# Interface mutations in a minibinder against a ParB/Sulfiredoxin domain-containing protein

The target is a ParB/Sulfiredoxin domain-containing protein from Bacillaceae.

Target sequence: MKPEGTEKFILLDQIIVTEEFLNSKPSVDKMQQAINHVERTGYLDEPITIKRNTKILTDGYTRYLAAQKMGIDLFPIIFENKV

Starting binder sequence: SVRDWIRRNRRFMKKIAANLFSSYRNGEITREEMDEHAAEAVEELLRGAGPGVDKDEARREGRAFLEREFERLAQ

Structure prediction before any mutation:
Amino acid sequence: MKPEGTEKFILLDQIIVTEEFLNSKPSVDKMQQAINHVERTGYLDEPITIKRNTKILTDGYTRYLAAQKMGIDLFPIIFENKV
Amino acid sequence: SVRDWIRRNRRFMKKIAANLFSSYRNGEITREEMDEHAAEAVEELLRGAGPGVDKDEARREGRAFLEREFERLAQ
């Protein structure tokens, strides 16, 4: 059971979140929607995007926070393509 | 200040270095690619830095920090 497009699962502790994201204020509504999806299905609605070699998060911070709040350790991820 | 920025990002930079060095040691990336990714990672960490952080100094110091970590991991 995984969101469509998931390439791999990695542990929460392996994901690196930059100050840019840490200082952001994600939408309460979007976070609640992600939480509700996990409660209903047991998994995130969409995968998190990270860089392959550094593991730096580039998209999906709201889903990261929702999953963390829900106690999810294994995160479905997509690797960001290089330019 | 760049010193404060390094302190705030120290744990992240250590993890980044470990991830990159592991890929390099495993033959997944070359040394040149490791250095390139290290530079890109410093740029990513700088995106959230406030106006009190000299970007050119931070690039130099962040890269130096990662290089010292690579040297430590190689021992």

All structures and effects on binding described here are computed predictions that have not been tested by experiment.

## 1. Arg8Gln and Asn19His

With Arg8Gln and Asn19His in its first helix, the binder is predicted to bind far worse than the starting sequence, which remains the working design. Originally, binder Arg8 forms a salt bridge with target Glu19, and binder Asn19 hydrogen-bonds to the backbone of target Thr54. Glutamine lacks the charge and histidine has a different hydrogen-bonding geometry, so either could be responsible, but the mutant cannot be placed reliably on the target.

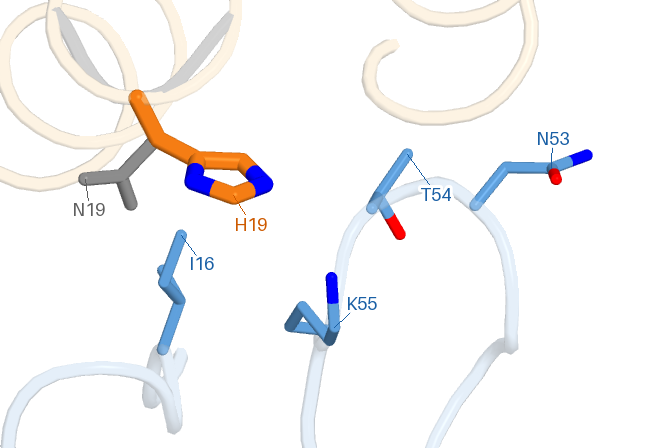
Asn19His is shown near target Asn53 and Thr54 with the old binder overlaid on the new pose, the old side chain in gray, the new in orange and target residues in blue. Dashes in these pictures mark polar contacts in a single prediction; a bond that most other predictions lack is treated as absent in the text.

## 2. Leu45His

Leu45His, in the second helix, ranks worse than the working design and is dropped. Binder Leu45 only grazes target Thr18, and the mutant's pose is uncertain, so the contacts explain little. A polar ring may disturb packing that leucine provides within the binder.

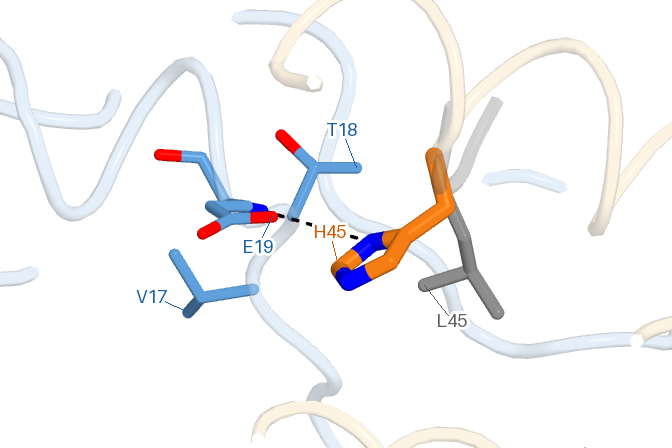
Leu45His is shown with target Val17, Thr18 and Glu19.

## 3. Arg8His and Asn19Tyr

The design carrying Arg8His and Asn19Tyr ranks far worse and is set aside. It yields no dependable pose. Histidine, shorter than arginine and mostly neutral, is probably a poor partner for target Glu19, while tyrosine may be too large to replace asparagine against the backbone of target Thr54. The two effects cannot be separated.

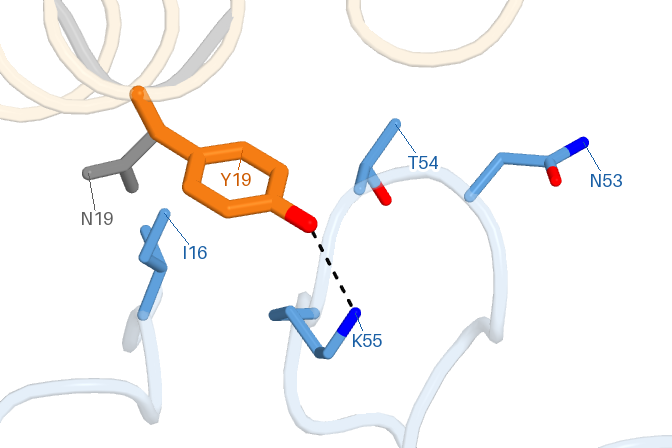
Asn19Tyr appears near target Asn53, Thr54 and Lys55, with the old binder overlaid on the new pose.

## 4. Phe12Val and Arg47Tyr

Phe12Val and Arg47Tyr, in the first and second helices respectively, leave the ranking about the same and are not kept. Binder Phe12 rests against target Ile16 and Leu22, whereas valine meets target Thr18. Binder Arg47 lies against target Glu20, but tyrosine finds no lasting partner.

The binder also shifts, losing the Arg8 salt bridge, the Asn19 hydrogen bond and the contact of its own Ile16 with target Thr54. A new hydrogen bond from binder Glu40 to target Asn53 may partly compensate.

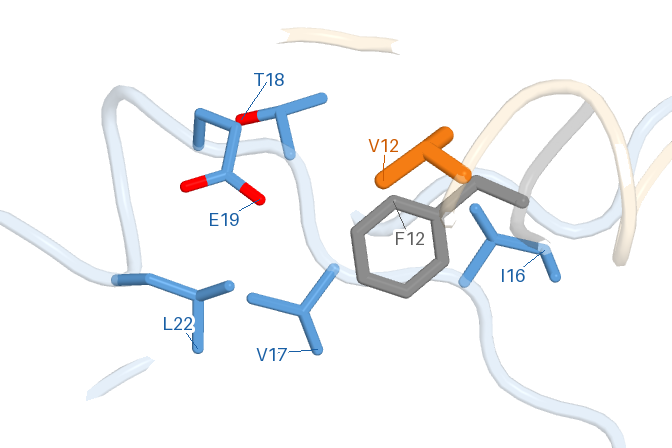
Phe12Val is shown with target Ile16, Thr18 and Leu22.

## 5. Asn19Ser and Leu20Tyr

Combining Asn19Ser and Leu20Tyr in the first helix makes predicted binding far worse, and the working design stands. Both original residues face a target loop, with binder Asn19 bonding to the backbone of target Thr54 and binder Leu20 lying against target Asn53 and Thr54. Serine may be too short to reach, or tyrosine too bulky to fit, although the mutant's placement is too uncertain to tell.

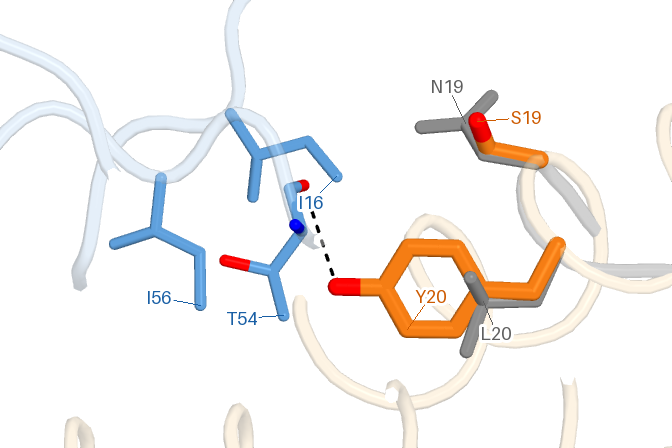
Leu20Tyr and Asn19Ser appear near target Ile16, Thr54 and Ile56, with the old binder overlaid on the new pose.

## 6. Ile29Val

Ile29Val ranks about level with the working design and is not adopted. This binder loop position only brushes target Asn53 with either side chain, which suggests that the missing methyl group contributes little to the interface.

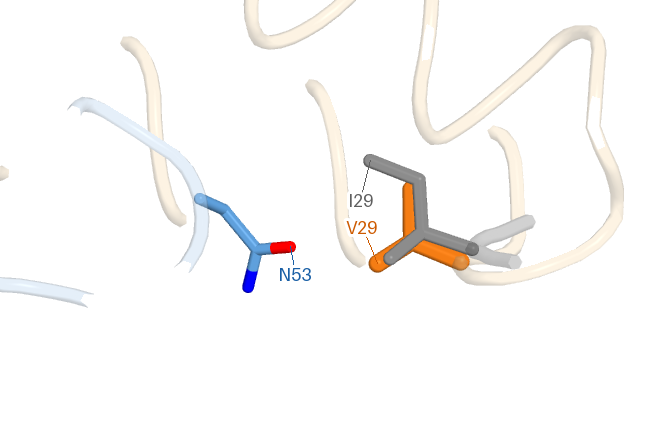
Ile29Val is shown with target Asn53.

## 7. Lys15Met

The first-helix mutation Lys15Met is predicted to bind far better, and this becomes the working design. Binder Lys15 hydrogen-bonds to the backbone of target Asp13 and contacts target Ile16. Methionine gives up that bond and lies against target Gln14 and Ile16, while binder Phe12 loses contact with target Leu22. A flexible, uncharged side chain may cover this patch without the cost of stripping water from a charge, though that advantage could depend on the rest of the interface.

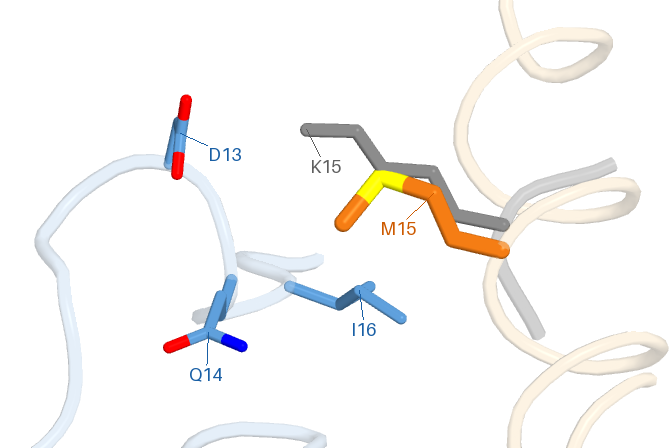
Lys15Met is shown with target Asp13, Gln14 and Ile16.

## 8. His37Glu and Glu44Ile

Adding His37Glu and Glu44Ile to the second helix gives a design that ranks better, and both are carried forward. Binder Glu37 preserves the hydrogen bond and packing that histidine makes with target Asn53. Binder position 44 exchanges contact with target Lys51 for a hydrophobic contact with target Ile56, and binder Glu40 gains a salt bridge to that lysine. The nonpolar and charged groups thus appear better matched, but neither mutation can be credited alone.

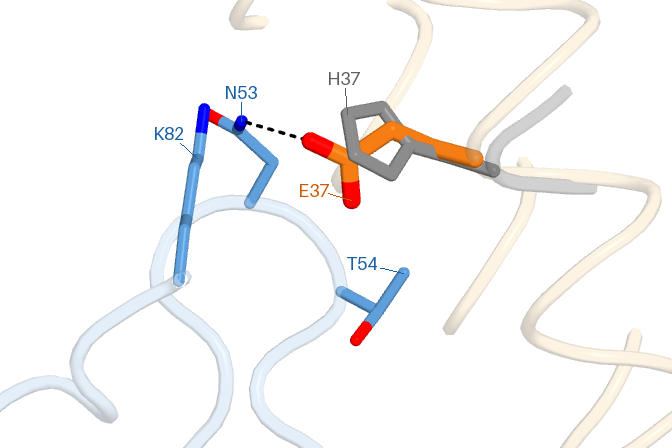
His37Glu is shown with target Asn53, Thr54 and Lys82.

## 9. Ser23Tyr

Ser23Tyr, in the first helix, ranks far worse and is discarded. In the working design, binder Ser23 both touches and hydrogen-bonds to target Asn53. Tyrosine keeps the contact without the bond, and binder Asn19 no longer sits against target Thr54. The large ring may therefore disturb how the helix seats on this loop, beyond simply removing a hydrogen bond.

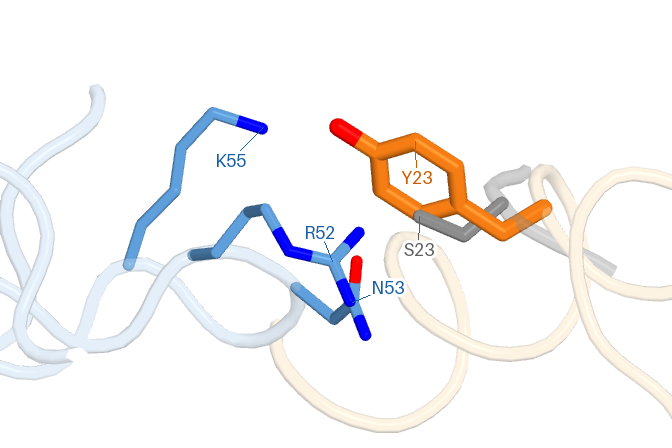
Ser23Tyr is shown with target Arg52, Asn53 and Lys55.

## 10. Arg8Tyr and Met15Tyr

With Arg8Tyr and Met15Tyr, the binder is predicted to bind far worse, so neither is retained. No trustworthy pose emerges. Tyrosine cannot reproduce the salt bridge from binder Arg8 to target Glu19, and its rigid ring may fit target Gln14 and Ile16 less readily than methionine does. Either change could account for the decline.

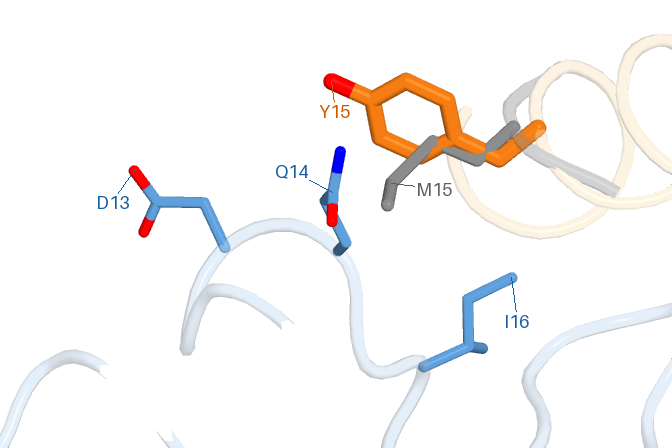
Met15Tyr is shown with target Asp13, Gln14 and Ile16.

## 11. Ile16Leu

Ile16Leu, in the first helix, ranks worse, and isoleucine stays. Binder Ile16 nestles against target Ile16, Thr54 and Ile56, all of which leucine only skims. Binder Phe12 also loses contact with target Val17, and binder Ile44 with target Ile56. Because the two side chains are isomers of similar hydrophobicity, the site appears to favor the shape of isoleucine, which branches closer to the backbone.

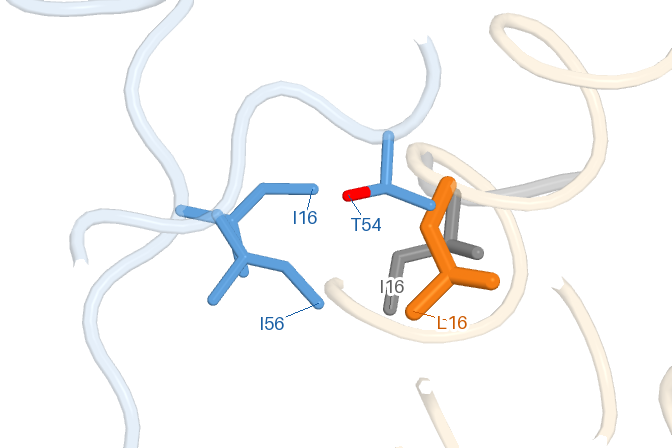
Binder Ile16Leu is shown with target Ile16, Thr54 and Ile56.

## 12. Arg8Ala, Phe12Trp and Arg47Asp

Together, Arg8Ala, Phe12Trp and Arg47Asp rank far worse, leaving the working design unchanged. Alanine removes the salt bridge to target Glu19, and aspartate places a negative charge close to target Glu20. Tryptophan retains phenylalanine's contacts with target Ile16 and Val17 but loses the one with Leu22, which is present again in the working design. A poorer charge match to the acidic target helix is a plausible cause, although no mutation is isolated.

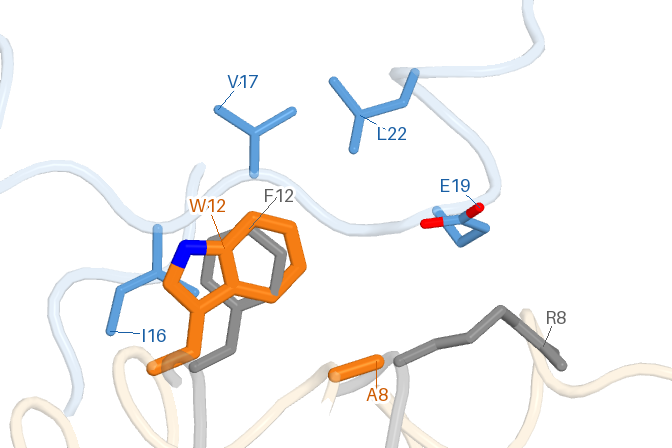
Phe12Trp and Arg8Ala are shown with target Ile16, Val17, Glu19 and Leu22.

## 13. Met15Lys and Asp56Glu

Met15Lys with Asp56Glu is predicted to bind about as well as the working design, which is retained. Lysine recovers its hydrogen bond to the backbone of target Asp13 and now contacts target Gln14 as well as Ile16. Binder position 56, in the third helix, has no persistent target contact in either form. Elsewhere, binder Leu45 settles against target Thr18, while binder Phe12 parts from target Val17 and binder Ile16 from target Ile16.

The contacts do not fully explain why reversing the mutation of design 7 costs so little. Methionine's advantage may depend on the surrounding sequence, or Asp56Glu may offset its loss.

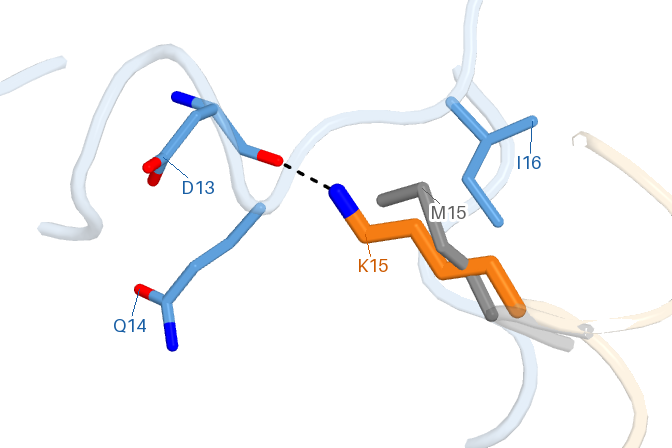
Met15Lys is shown with target Asp13, Gln14 and Ile16.

## 14. Asn9Met

The Asn9Met design ranks worse and is not carried forward. Binder Asn9, in the first helix, hydrogen-bonds to target Glu19, whereas methionine merely lies against it. Binder Phe12 also loses contact with target Val17. The acidic target residue probably favors a hydrogen-bond donor over a nonpolar neighbor.

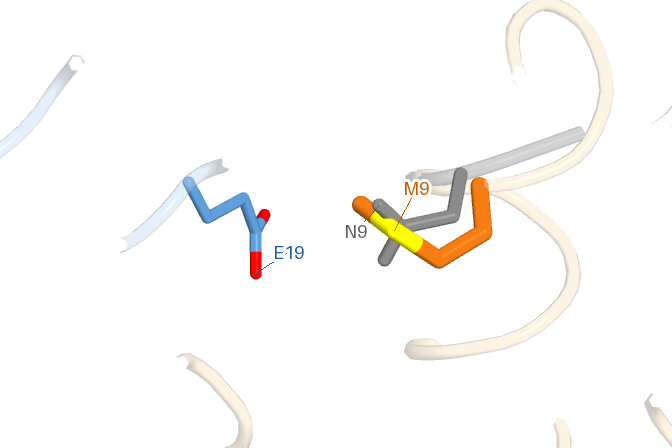
Asn9Met is shown with target Glu19.

## 15. Glu40Ala and Gly48Pro

Introducing Glu40Ala and Gly48Pro into the second helix makes predicted binding far worse, and both are dropped. Alanine removes the salt bridge to target Lys51, and binder Glu37 loses its hydrogen bond to target Asn53. Proline rests against target Glu19 and Glu20, which glycine scarcely reaches. Binder Leu45 also gains contact with target Thr18, and binder Arg47 a salt bridge to target Glu20. The lost polar interactions, helix strain from proline, or both may outweigh these gains.

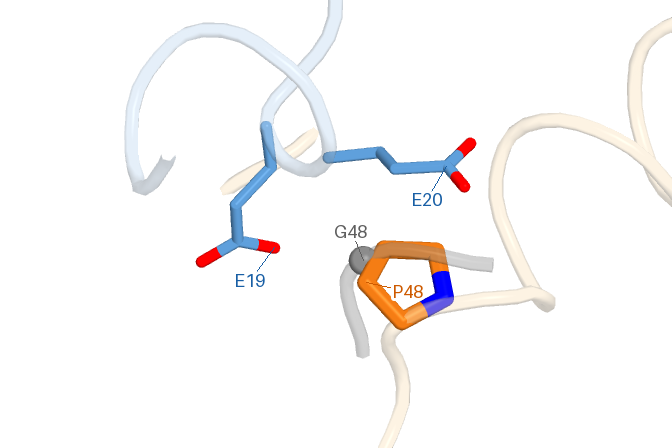
Gly48Pro is shown with target Glu19 and Glu20.

## 16. Phe12Ala, Ser23Pro and Ile44Phe

The combination of Phe12Ala, Ser23Pro and Ile44Phe ranks better and becomes the working design. Binder Ile44 contacts only target Ile56, whereas phenylalanine extends across target Lys51, Ile56 and Thr58. The other mutations reduce contact. Binder Ala12 gives up target Val17 and Leu22 and just brushes target Ile16. Binder Pro23 grazes target Asn53 without a hydrogen bond, and binder Leu20 loses contact with that residue. Broader packing by the aromatic ring may outweigh these losses, but its contribution is not tested separately.

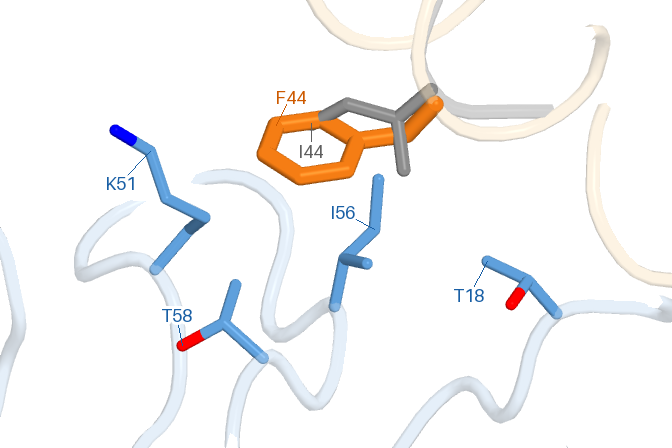
Ile44Phe is shown with target Thr18, Lys51, Ile56 and Thr58.

## 17. Arg8Lys, Ile16Arg and Phe44Ser

A design with Arg8Lys, Ile16Arg and Phe44Ser is predicted to bind far worse and is rejected. Its pose is unreliable, so any explanation rests on chemistry. Arginine introduces a charge where binder Ile16 meets the hydrophobic target Ile16 and Ile56, and serine removes the ring covering target Lys51, Ile56 and Thr58. Lysine keeps a positive charge for target Glu19 but has a shorter reach.

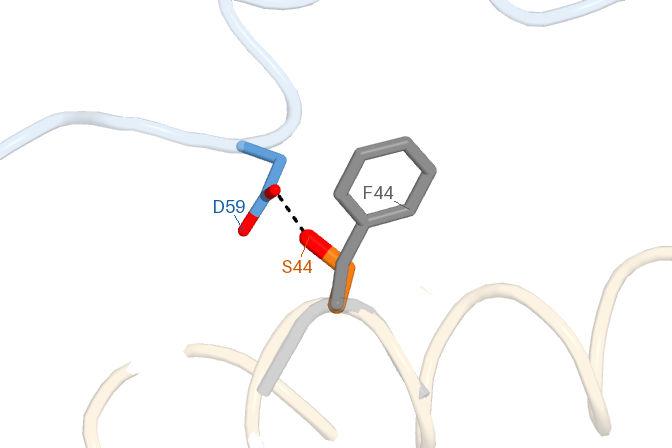
Phe44Ser appears with target Asp59, with the old binder overlaid on the new pose.

## The final design and the preferences of the target

Design 16 is the best of the series and is predicted to bind far better than the start. It differs by Phe12Ala, Lys15Met, Ser23Pro, His37Glu and Glu44Phe, and its interface is modeled with confidence.

Final binder sequence: SVRDWIRRNRRAMKMIAANLFSPYRNGEITREEMDEEAAEAVEFLLRGAGPGVDKDEARREGRAFLEREFERLAQ

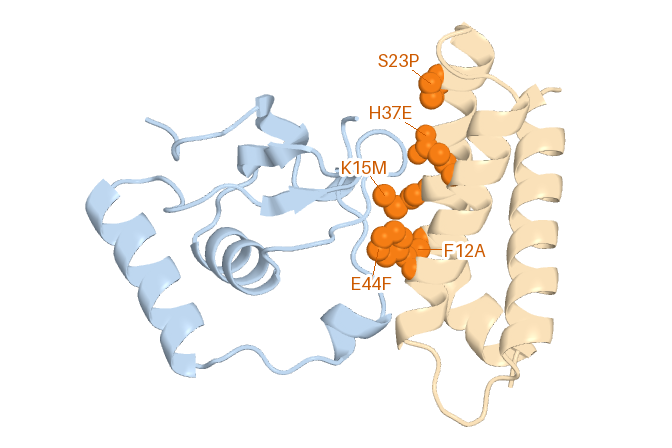
The final complex is shown with the target in pale blue, the binder in pale orange and side chains that differ from the start as orange spheres.

The predictions favor a hydrophobic center surrounded by matched polar groups. At the center, binder position 16 favors isoleucine against target Ile16 and Ile56, with even leucine ranking worse. Position 44 suits a large nonpolar side chain over target Ile56, although phenylalanine is assessed only alongside other mutations. Position 15 favors methionine against target Gln14 and Ile16, though lysine does about as well in one later combination.

Around this center, binder Arg8 and Asn9 offer a positive charge and a hydrogen bond to target Glu19, and binder Arg47 lies beside target Glu20. Along the target loop, binder Asn19 bonds to the backbone of target Thr54, with nonpolar binder Leu20 alongside. Binder Glu37 hydrogen-bonds to target Asn53, and binder Glu40 pairs with target Lys51. Much of the support for these residues comes from combined mutations, so their individual importance is uncertain.

Binder position 12 tolerates smaller side chains in the combinations examined. The predictions disfavor tyrosine at 23, methionine at 9 and histidine at 45. With less certainty, they also argue against replacing Arg8, Asn19 or Glu40, placing a charge at 16 or an acid at 47, and introducing proline at 48.